Our target is Immunity protein 22 from Eubacterium, or possibly one domain of it. The site is a mixed surface of helices, strands and loops, where tyrosines and aliphatic side chains lie among acidic ones. Our binder is a nanobody of 112 residues.

Here is the target sequence: MFCQSDVFWNNISEQNVSGDDIAEYIYSSDYLNTQNPTEYCEIENEYNPDLIRYFFEAEKYQTEEEYKEIFFQGFLDGDIDKKEYYAAELAFKNLINILSVKSNVYVYYEFLAPIDKNSPFHNSSDVDFDFEFVKSNQGKFVQIVDKFKLEQISILFAREIVIGYLIFDNIKSVLVCSGMHGYILSAEKLNRKLLNDISSQVRIEKVY

And here is the starting nanobody: EVQLVESGGGLVQAGGSLRLSCVASGIILSGRATAWYRQPPGNERDWVATILGVIKKYADSVKGRFTVSRDNAKNTLYLQMNSLEPEDTATYYCWDNRDDIWGQGTLVTVSS

In silico complex, binder last:
């Protein structure tokens, strides 16, 4: 008998998956059908309860005595030190690389905002983006085979140029990114070695 | 025909609240990125907030005061604006990123 998880993962290799299909898989049916969920229900009702959820955070690796949000716009504004910013960005890229080692990687993204003169995209001359690839694949479900392109995509997410999902088939996991933090939603418990590798780069906590 | 129609704008005193709505027809908002923008008088459009699924992102100038949300059953995008300031005075637009579709706008005026 096929379950909901089997249907999604069986379809993934055909690359005939939409943003709606991803949302239907990772979010709860209550969230998808409910008008403006209450604050009380947001966390437990938003995600599919059959998935194991891990919180990750690359931009915050501080002790309890030091609280600092690290994000690209804050770096551009001079509020965040260059070394600190790029350390977090590297940690995030390494997280993506760790998750990708034994998996095919798929991505779905859309631009957070139109690419105009004020977009963080234009402040990213330190990265040689394949802009035609990035723009032409917005709103599409795409397999990323090239490691260089995967690093470019990781930076697009890290700098909040795009929002969306990274999908890792061998570990049956979906990464939901809010900049350099967010959730890993997994059909199966992530093994201890993988979690140890991840925790060497970012904070990661199972959400109960 | 694809349309985005904003409503809920008006005149409000500083410190007040307003809730904007954007009703979509011809497209389905769930599963795609949709956003609020605003255009202050005599200025260019500024990004306000974007929602994709449960992912919500805000411009620094509105964080903690504005909340974007979506009612999927009504195919409607919302912007709850609290603690309004005169600098929030603008025409507010909703935007569908995937098809690059804009609404007609709704005017918000915040008086001192």

Numbering runs sequentially along each chain, without an antibody scheme. Every complex here is a computed model, and every binding outcome is a prediction drawn from such models. Mutations are always in the binder, and each candidate is built on and compared with the best design so far, which I call the template.

We begin with leucine 52 to methionine in CDR2 and arginine 98 to lysine in CDR3: no predicted change in binding. Leu52 rests against the target's Ile163 and Tyr165, and the longer methionine also reaches Tyr108 and Gly164. Meanwhile, Lys98 trades arginine's hydrogen bond to the target's Tyr108 and salt bridge with Glu110 for a backbone hydrogen bond to Gly139. Gain and loss may cancel, and the template stays.

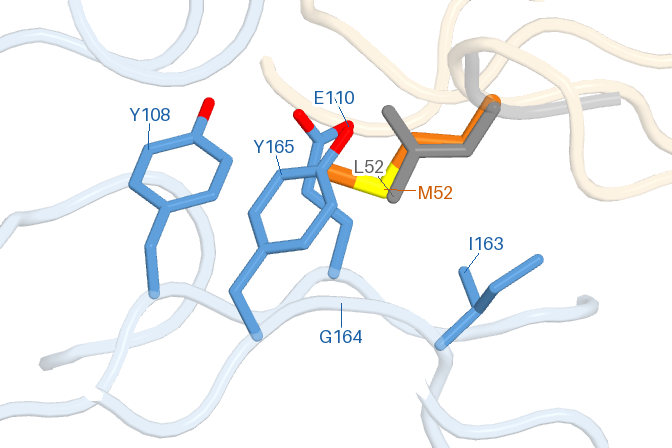
Leucine 52 to methionine near the target's Tyr108, Ile163 and Tyr165, with the old side chain gray, the new one orange and target residues blue. The close-ups each come from a single predicted structure, whose polar contacts are dashed; the description keeps to bonds found in a majority of the models.

The variant with serine 30 to arginine, alanine 33 to proline and threonine 50 to asparagine is predicted to bind the target far worse. It has no reliable placement, so we can only reason from the old contacts. Ser30 just grazes the target's Asp20, but Ala33 bonds to Glu110 through its backbone, and Thr50 to the backbone of Leu112. Proline lacks an amide hydrogen, which could matter at position 33.

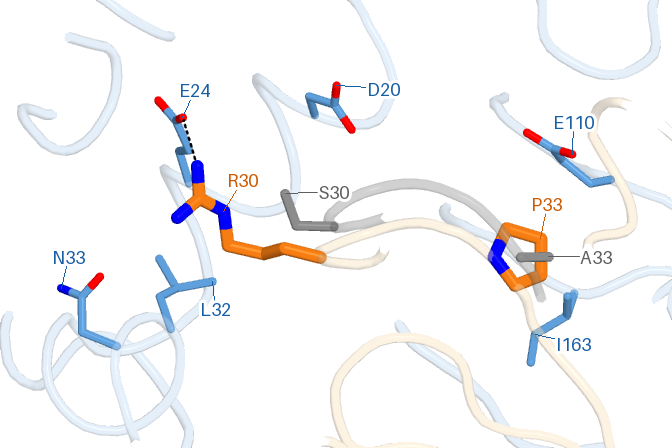
Serine 30 to arginine and alanine 33 to proline, with the target's Asp20, Glu24 and Glu110.

With glycine 53 to aspartate and valine 54 to glycine, the predicted grip on the target tightens. These CDR2 positions keep their backbone hydrogen bonds to the target's Tyr31 and Tyr27. Valine's side-chain contacts disappear, but Asp53 now lies against the target's Ala23 and Tyr27 and hydrogen-bonds to Tyr165. In CDR1, Ser30 gains a hydrogen bond to the target's Asp20. Perhaps glycine lets the turn accommodate the aspartate, though we cannot separate their effects. This becomes the template.

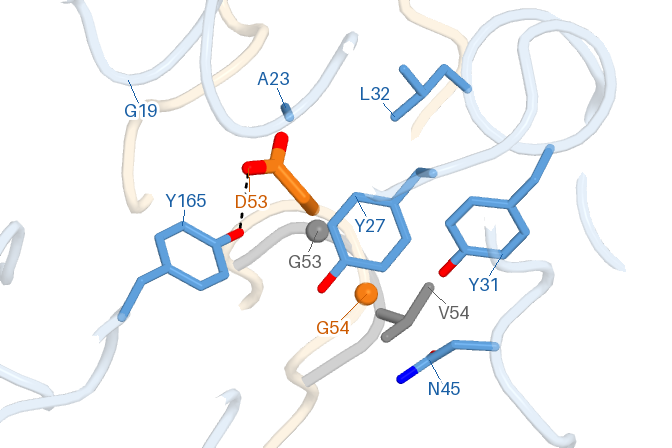
Glycine 53 to aspartate and valine 54 to glycine, among the target's Ala23, Tyr27, Tyr31 and Tyr165.

Now we revisit leucine 52 to methionine and arginine 98 to lysine; relative to the new template, predicted binding is essentially unchanged. Methionine again widens the contact, from the target's Ile163 alone to Tyr108, Gly164 and Tyr165 as well. Lysine again gives up the bonds to the target's Tyr108 and Glu110 and settles against Gly139. Neither mutation is kept.

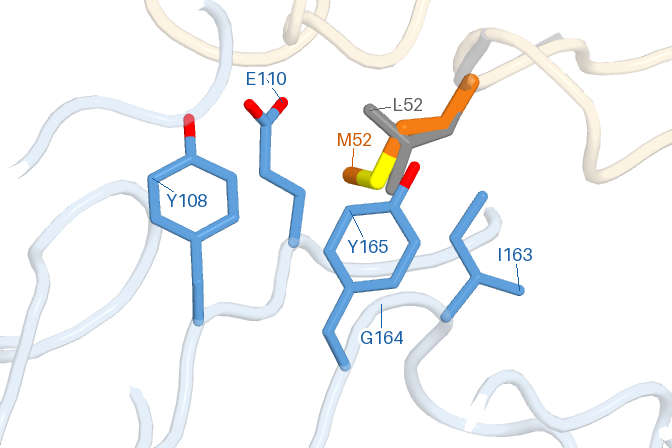
Leucine 52 to methionine, beside the target's Tyr108, Ile163, Gly164 and Tyr165.

Bearing glycine 31 to serine and arginine 98 to lysine, the binder is expected to bind less strongly. Ser31 preserves the backbone hydrogen bond to the target's Tyr108 and touches Asp20, while the binder's Ser30 loses its close fit against that aspartate. Lys98 only brushes the target's Glu110 and Gly139. Crowding in CDR1 and the lost salt bridge could both contribute.

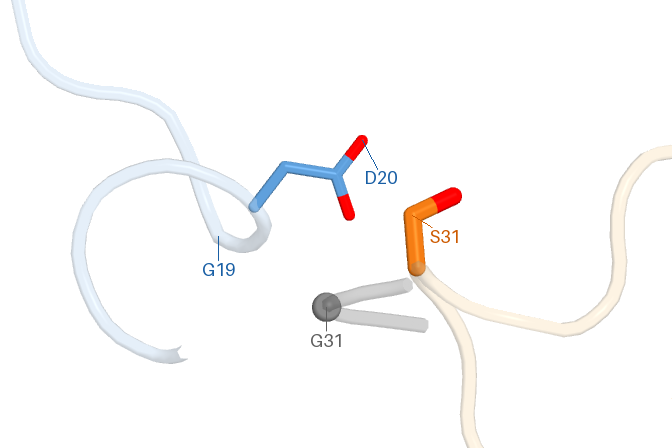
Glycine 31 to serine, next to the target's Gly19 and Asp20.

Next, glycine 31 to serine, lysine 57 to arginine and arginine 98 to lysine: a worse binder, by prediction. Arg57 keeps the salt bridge with the target's Glu160 and adds another with Glu69, but drops the hydrogen bond to Ser178. Ser31 now hydrogen-bonds to the target's Asp20, Ser30 again sits less snugly there, and Lys98 makes no lasting contact. The new bonds do not rescue the combination, so the template stands.

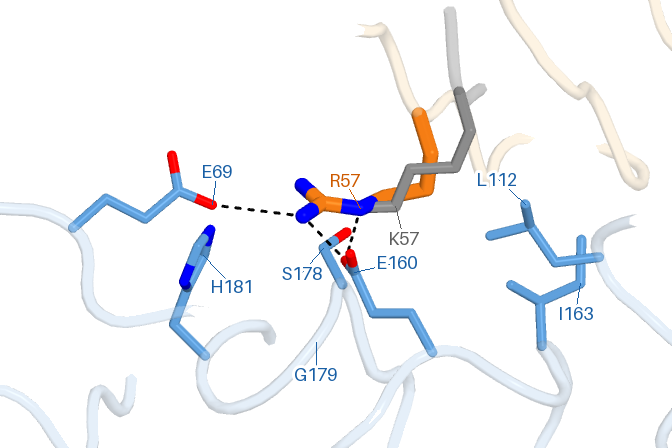
Lysine 57 to arginine, with the target's Glu69, Leu112, Glu160 and Ser178.

The variant with alanine 33 to aspartate, isoleucine 55 to asparagine and asparagine 97 to aspartate is modelled as binding far worse. Its position on the target is uncertain. In the template, Ala33 touches the target's Glu110, Ile55 nestles among Ile163, Gly164, Tyr165 and Val176, and Asn97 bonds to the backbone of Phe111. The likely problems are negative charge beside a glutamate, a polar group in a greasy patch, and a lost hydrogen-bond donor.

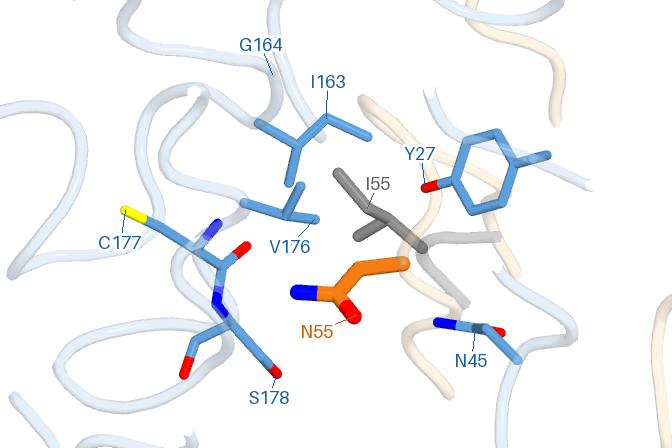
Isoleucine 55 to asparagine, laid onto the earlier design's pose, near the target's Ile163, Gly164 and Val176.

With glycine 31 to asparagine, aspartate 53 to glycine and glycine 54 to proline, the computed grip loosens greatly. Asn31 loses the backbone hydrogen bond to the target's Tyr108. Position 53 lets go altogether, including its bond to the target's Tyr165. Pro54 does meet the target's Tyr27, Tyr31 and Leu32, but apparently that cannot make up for the losses.

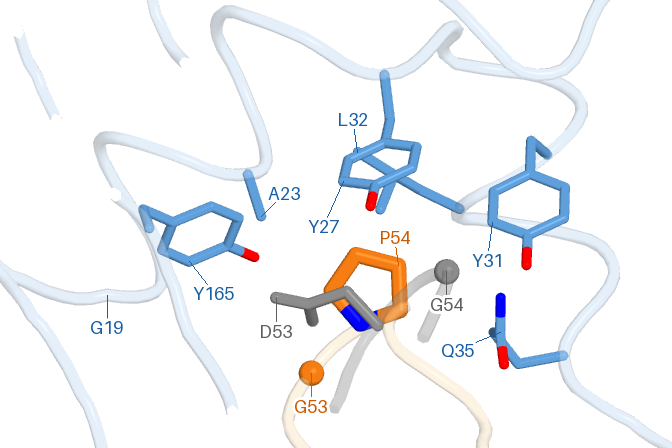
Aspartate 53 to glycine and glycine 54 to proline, with the target's Tyr27, Tyr31, Leu32 and Tyr165.

Take serine 30 to lysine and glycine 31 to leucine; against the template, predicted binding deteriorates sharply. Lys30 exchanges the hydrogen bond to the target's Asp20 for a salt bridge with Glu24. Leu31 presses against the target's Gly19, Asp20 and Ala23, and the binder's Asp53 loses touch with Ala23. My reading is that bulk against this helix disturbs the neighbouring fit, even as it makes contacts of its own.

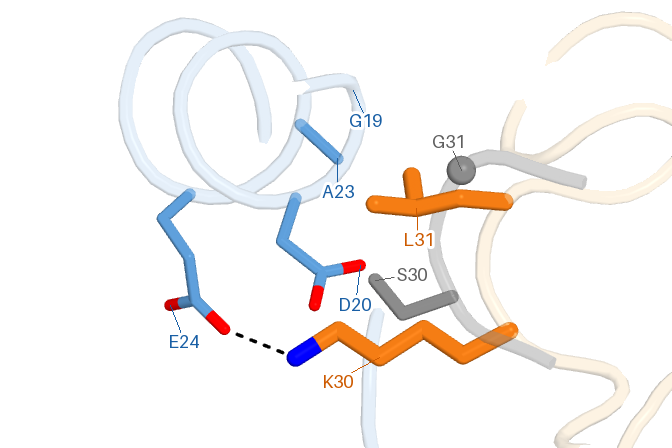
Serine 30 to lysine and glycine 31 to leucine, beside the target's Gly19, Asp20, Ala23 and Glu24.

Carrying isoleucine 55 to valine and lysine 56 to glutamate, the binder is predicted to bind much less strongly. No dependable arrangement emerges. Valine may underfill the patch around the target's Ile163 and Val176. Lys56 hardly meets the target's Tyr31, but reversing its charge could be costly near an acidic protein. The old contacts cannot tell us which matters.

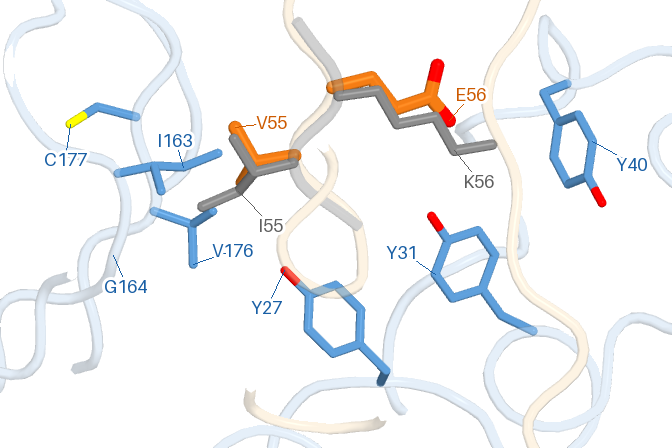
Isoleucine 55 to valine and lysine 56 to glutamate, with the target's Tyr31, Ile163 and Val176.

Then glycine 31 to asparagine, glycine 54 to valine and lysine 56 to alanine: a far worse predicted binder. Asn31 hydrogen-bonds to the target's Asp20, Val54 leans on Tyr27, Tyr31 and Glu46, and Ala56 has no stable partner. But the whole binder shifts, separating its Ser30 from the target's Asp20 and its Asp53 from Ala23. Again, side chains in place of these glycines may be displacing their neighbours.

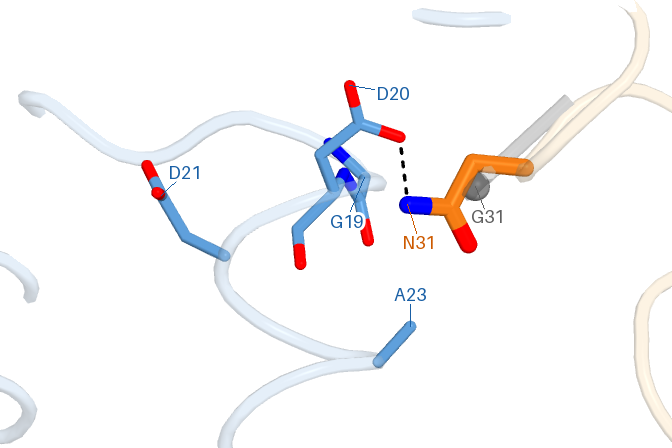
Glycine 31 to asparagine, near the target's Gly19, Asp20 and Ala23.

The variant with glycine 54 to histidine, lysine 57 to tryptophan and tryptophan 95 to valine is expected to bind far worse. Its docking is too uncertain to read. Histidine adds bulk beside the target's Tyr27, tryptophan cannot reproduce lysine's salt bridge with Glu160, and valine removes the ring that touched Pro114. We cannot apportion the blame.

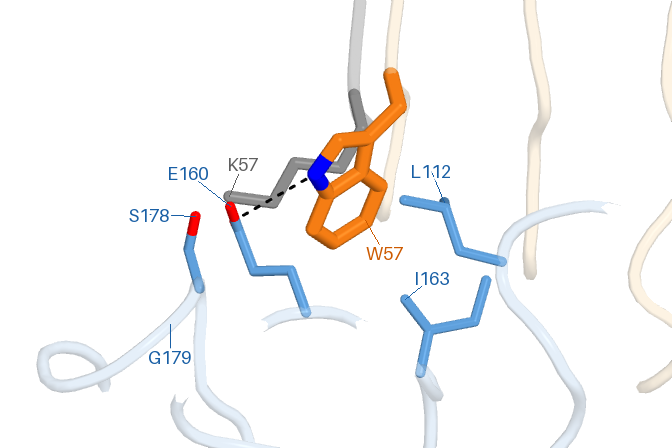
Lysine 57 to tryptophan, with the target's Leu112, Glu160 and Ser178.

With glycine 31 to histidine and isoleucine 55 to proline, the modelled grip loosens considerably. His31 keeps the backbone bond to the target's Tyr108 and touches Asp20, from which the binder's Ser30 comes away. Pro55 retains the target's Ile163 and Tyr165 and picks up Tyr27, but loses Gly164 and Val176. Plausibly, we have crowded one spot and underfilled another.

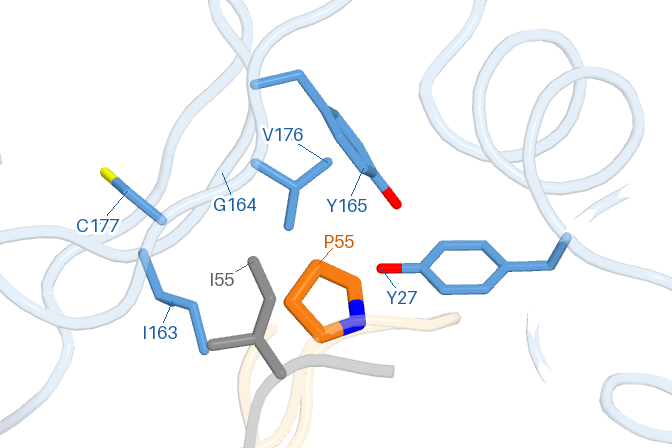
Isoleucine 55 to proline, among the target's Tyr27, Ile163, Tyr165 and Val176.

Consider tryptophan 95 to isoleucine and arginine 98 to lysine; relative to the template, predicted binding improves. Ile95 gives up contact with the target's Pro114, and Lys98 lies along Gln138 and Gly139 without arginine's bonds to Tyr108 and Glu110. Those losses do not explain the gain. Elsewhere, though, the binder's Trp47 meets the target's Ala113, its Leu52 regains Tyr165, and its Asn97 bonds to the backbone of Leu112. Less bulk may let this face settle closer. Both mutations enter the template.

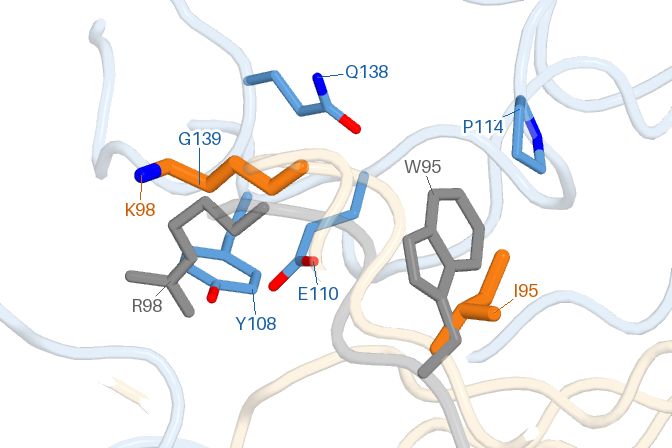
Tryptophan 95 to isoleucine and arginine 98 to lysine, with the target's Glu110, Pro114, Gln138 and Gly139.

Bearing leucine 52 to methionine, lysine 57 to arginine and aspartate 100 to glutamate, the binder is predicted to bind more strongly. Met52 extends beyond the target's Ile163 and Tyr165 to Tyr108, Glu110 and Gly164. Arg57 gives up the bond to the target's Ser178 but pairs with both Glu69 and Glu160. Glu100 reaches the target's Pro114, where aspartate had no steady contact. Each is longer than the residue it replaces, and that reach may be the shared benefit. All are carried forward.

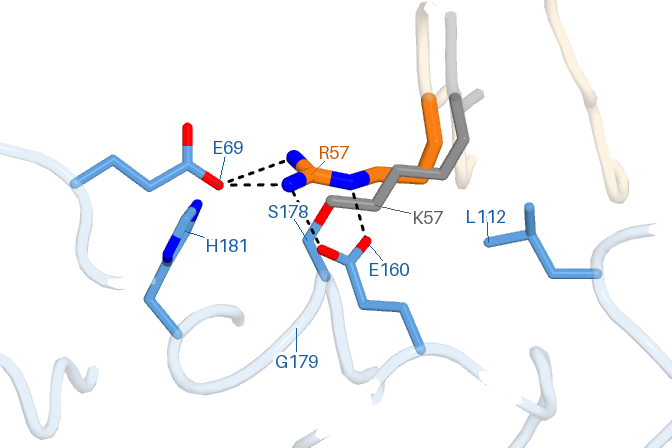
Lysine 57 to arginine, shown with the target's Glu69, Leu112 and Glu160.

Now serine 30 to glycine and alanine 33 to phenylalanine: a far worse binder, according to the prediction. The model finds no trustworthy placement. Glycine removes the hydroxyl available to the target's Asp20, and phenylalanine probably needs more room than exists beside Glu110. We keep the template.

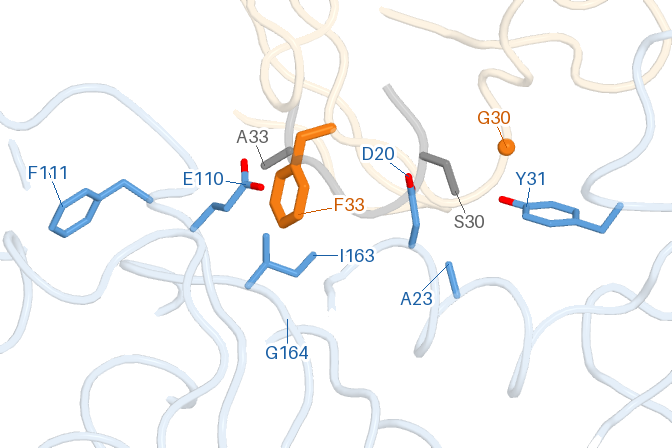
Serine 30 to glycine and alanine 33 to phenylalanine, with the target's Asp20, Glu110 and Phe111.

Our best design, then, combines Met52, Asp53, Gly54, Arg57, Ile95, Lys98 and Glu100. It is predicted to bind far better than the start, with a confidently modelled interface.

Here is its sequence: EVQLVESGGGLVQAGGSLRLSCVASGIILSGRATAWYRQPPGNERDWVATIMDGIKRYADSVKGRFTVSRDNAKNTLYLQMNSLEPEDTATYYCIDNKDEIWGQGTLVTVSS

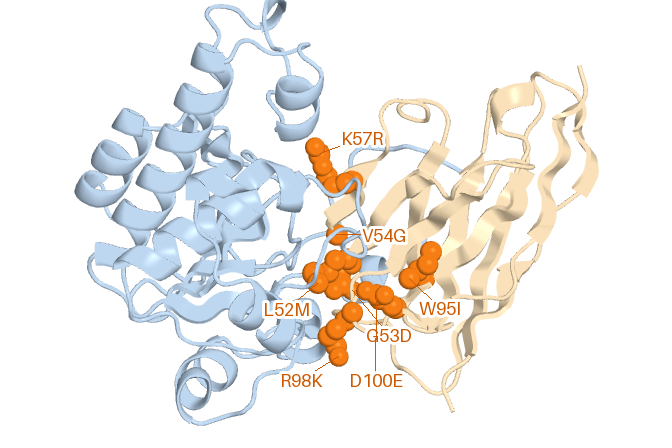
The whole final complex, with the target pale blue, the binder pale orange and side chains that differ from the start as orange spheres.

So what does this target want? Mutations always came in groups, so the preferences at single positions are inferences. In CDR1, the predictions favor small residues: Ser30 facing the target's Asp20, with Gly31 and Ala33 making backbone bonds to the target's Tyr108 and Glu110. In CDR2, they favor Asp53 followed by Gly54 among the target's tyrosines, hydrophobic Met52 and Ile55 around its Ile163 and Tyr165, and a positive charge at position 57 facing its Glu160.

The target's loop from Phe111 to Pro114 is held by the binder's Tyr37, Trp47, Thr50, Asn97 and Glu100, with polar side chains bonding to its backbone and the others lying against it. The binder needs neither tryptophan at 95 nor arginine at 98, and the predictions favor the smaller isoleucine and lysine together.

They argue against adding a side chain at 31, putting bulk, proline or negative charge at 33, shortening Ile55 or making it polar, and removing the positive charge at 57. Above all, they favor new contacts that leave the neighbouring fit intact.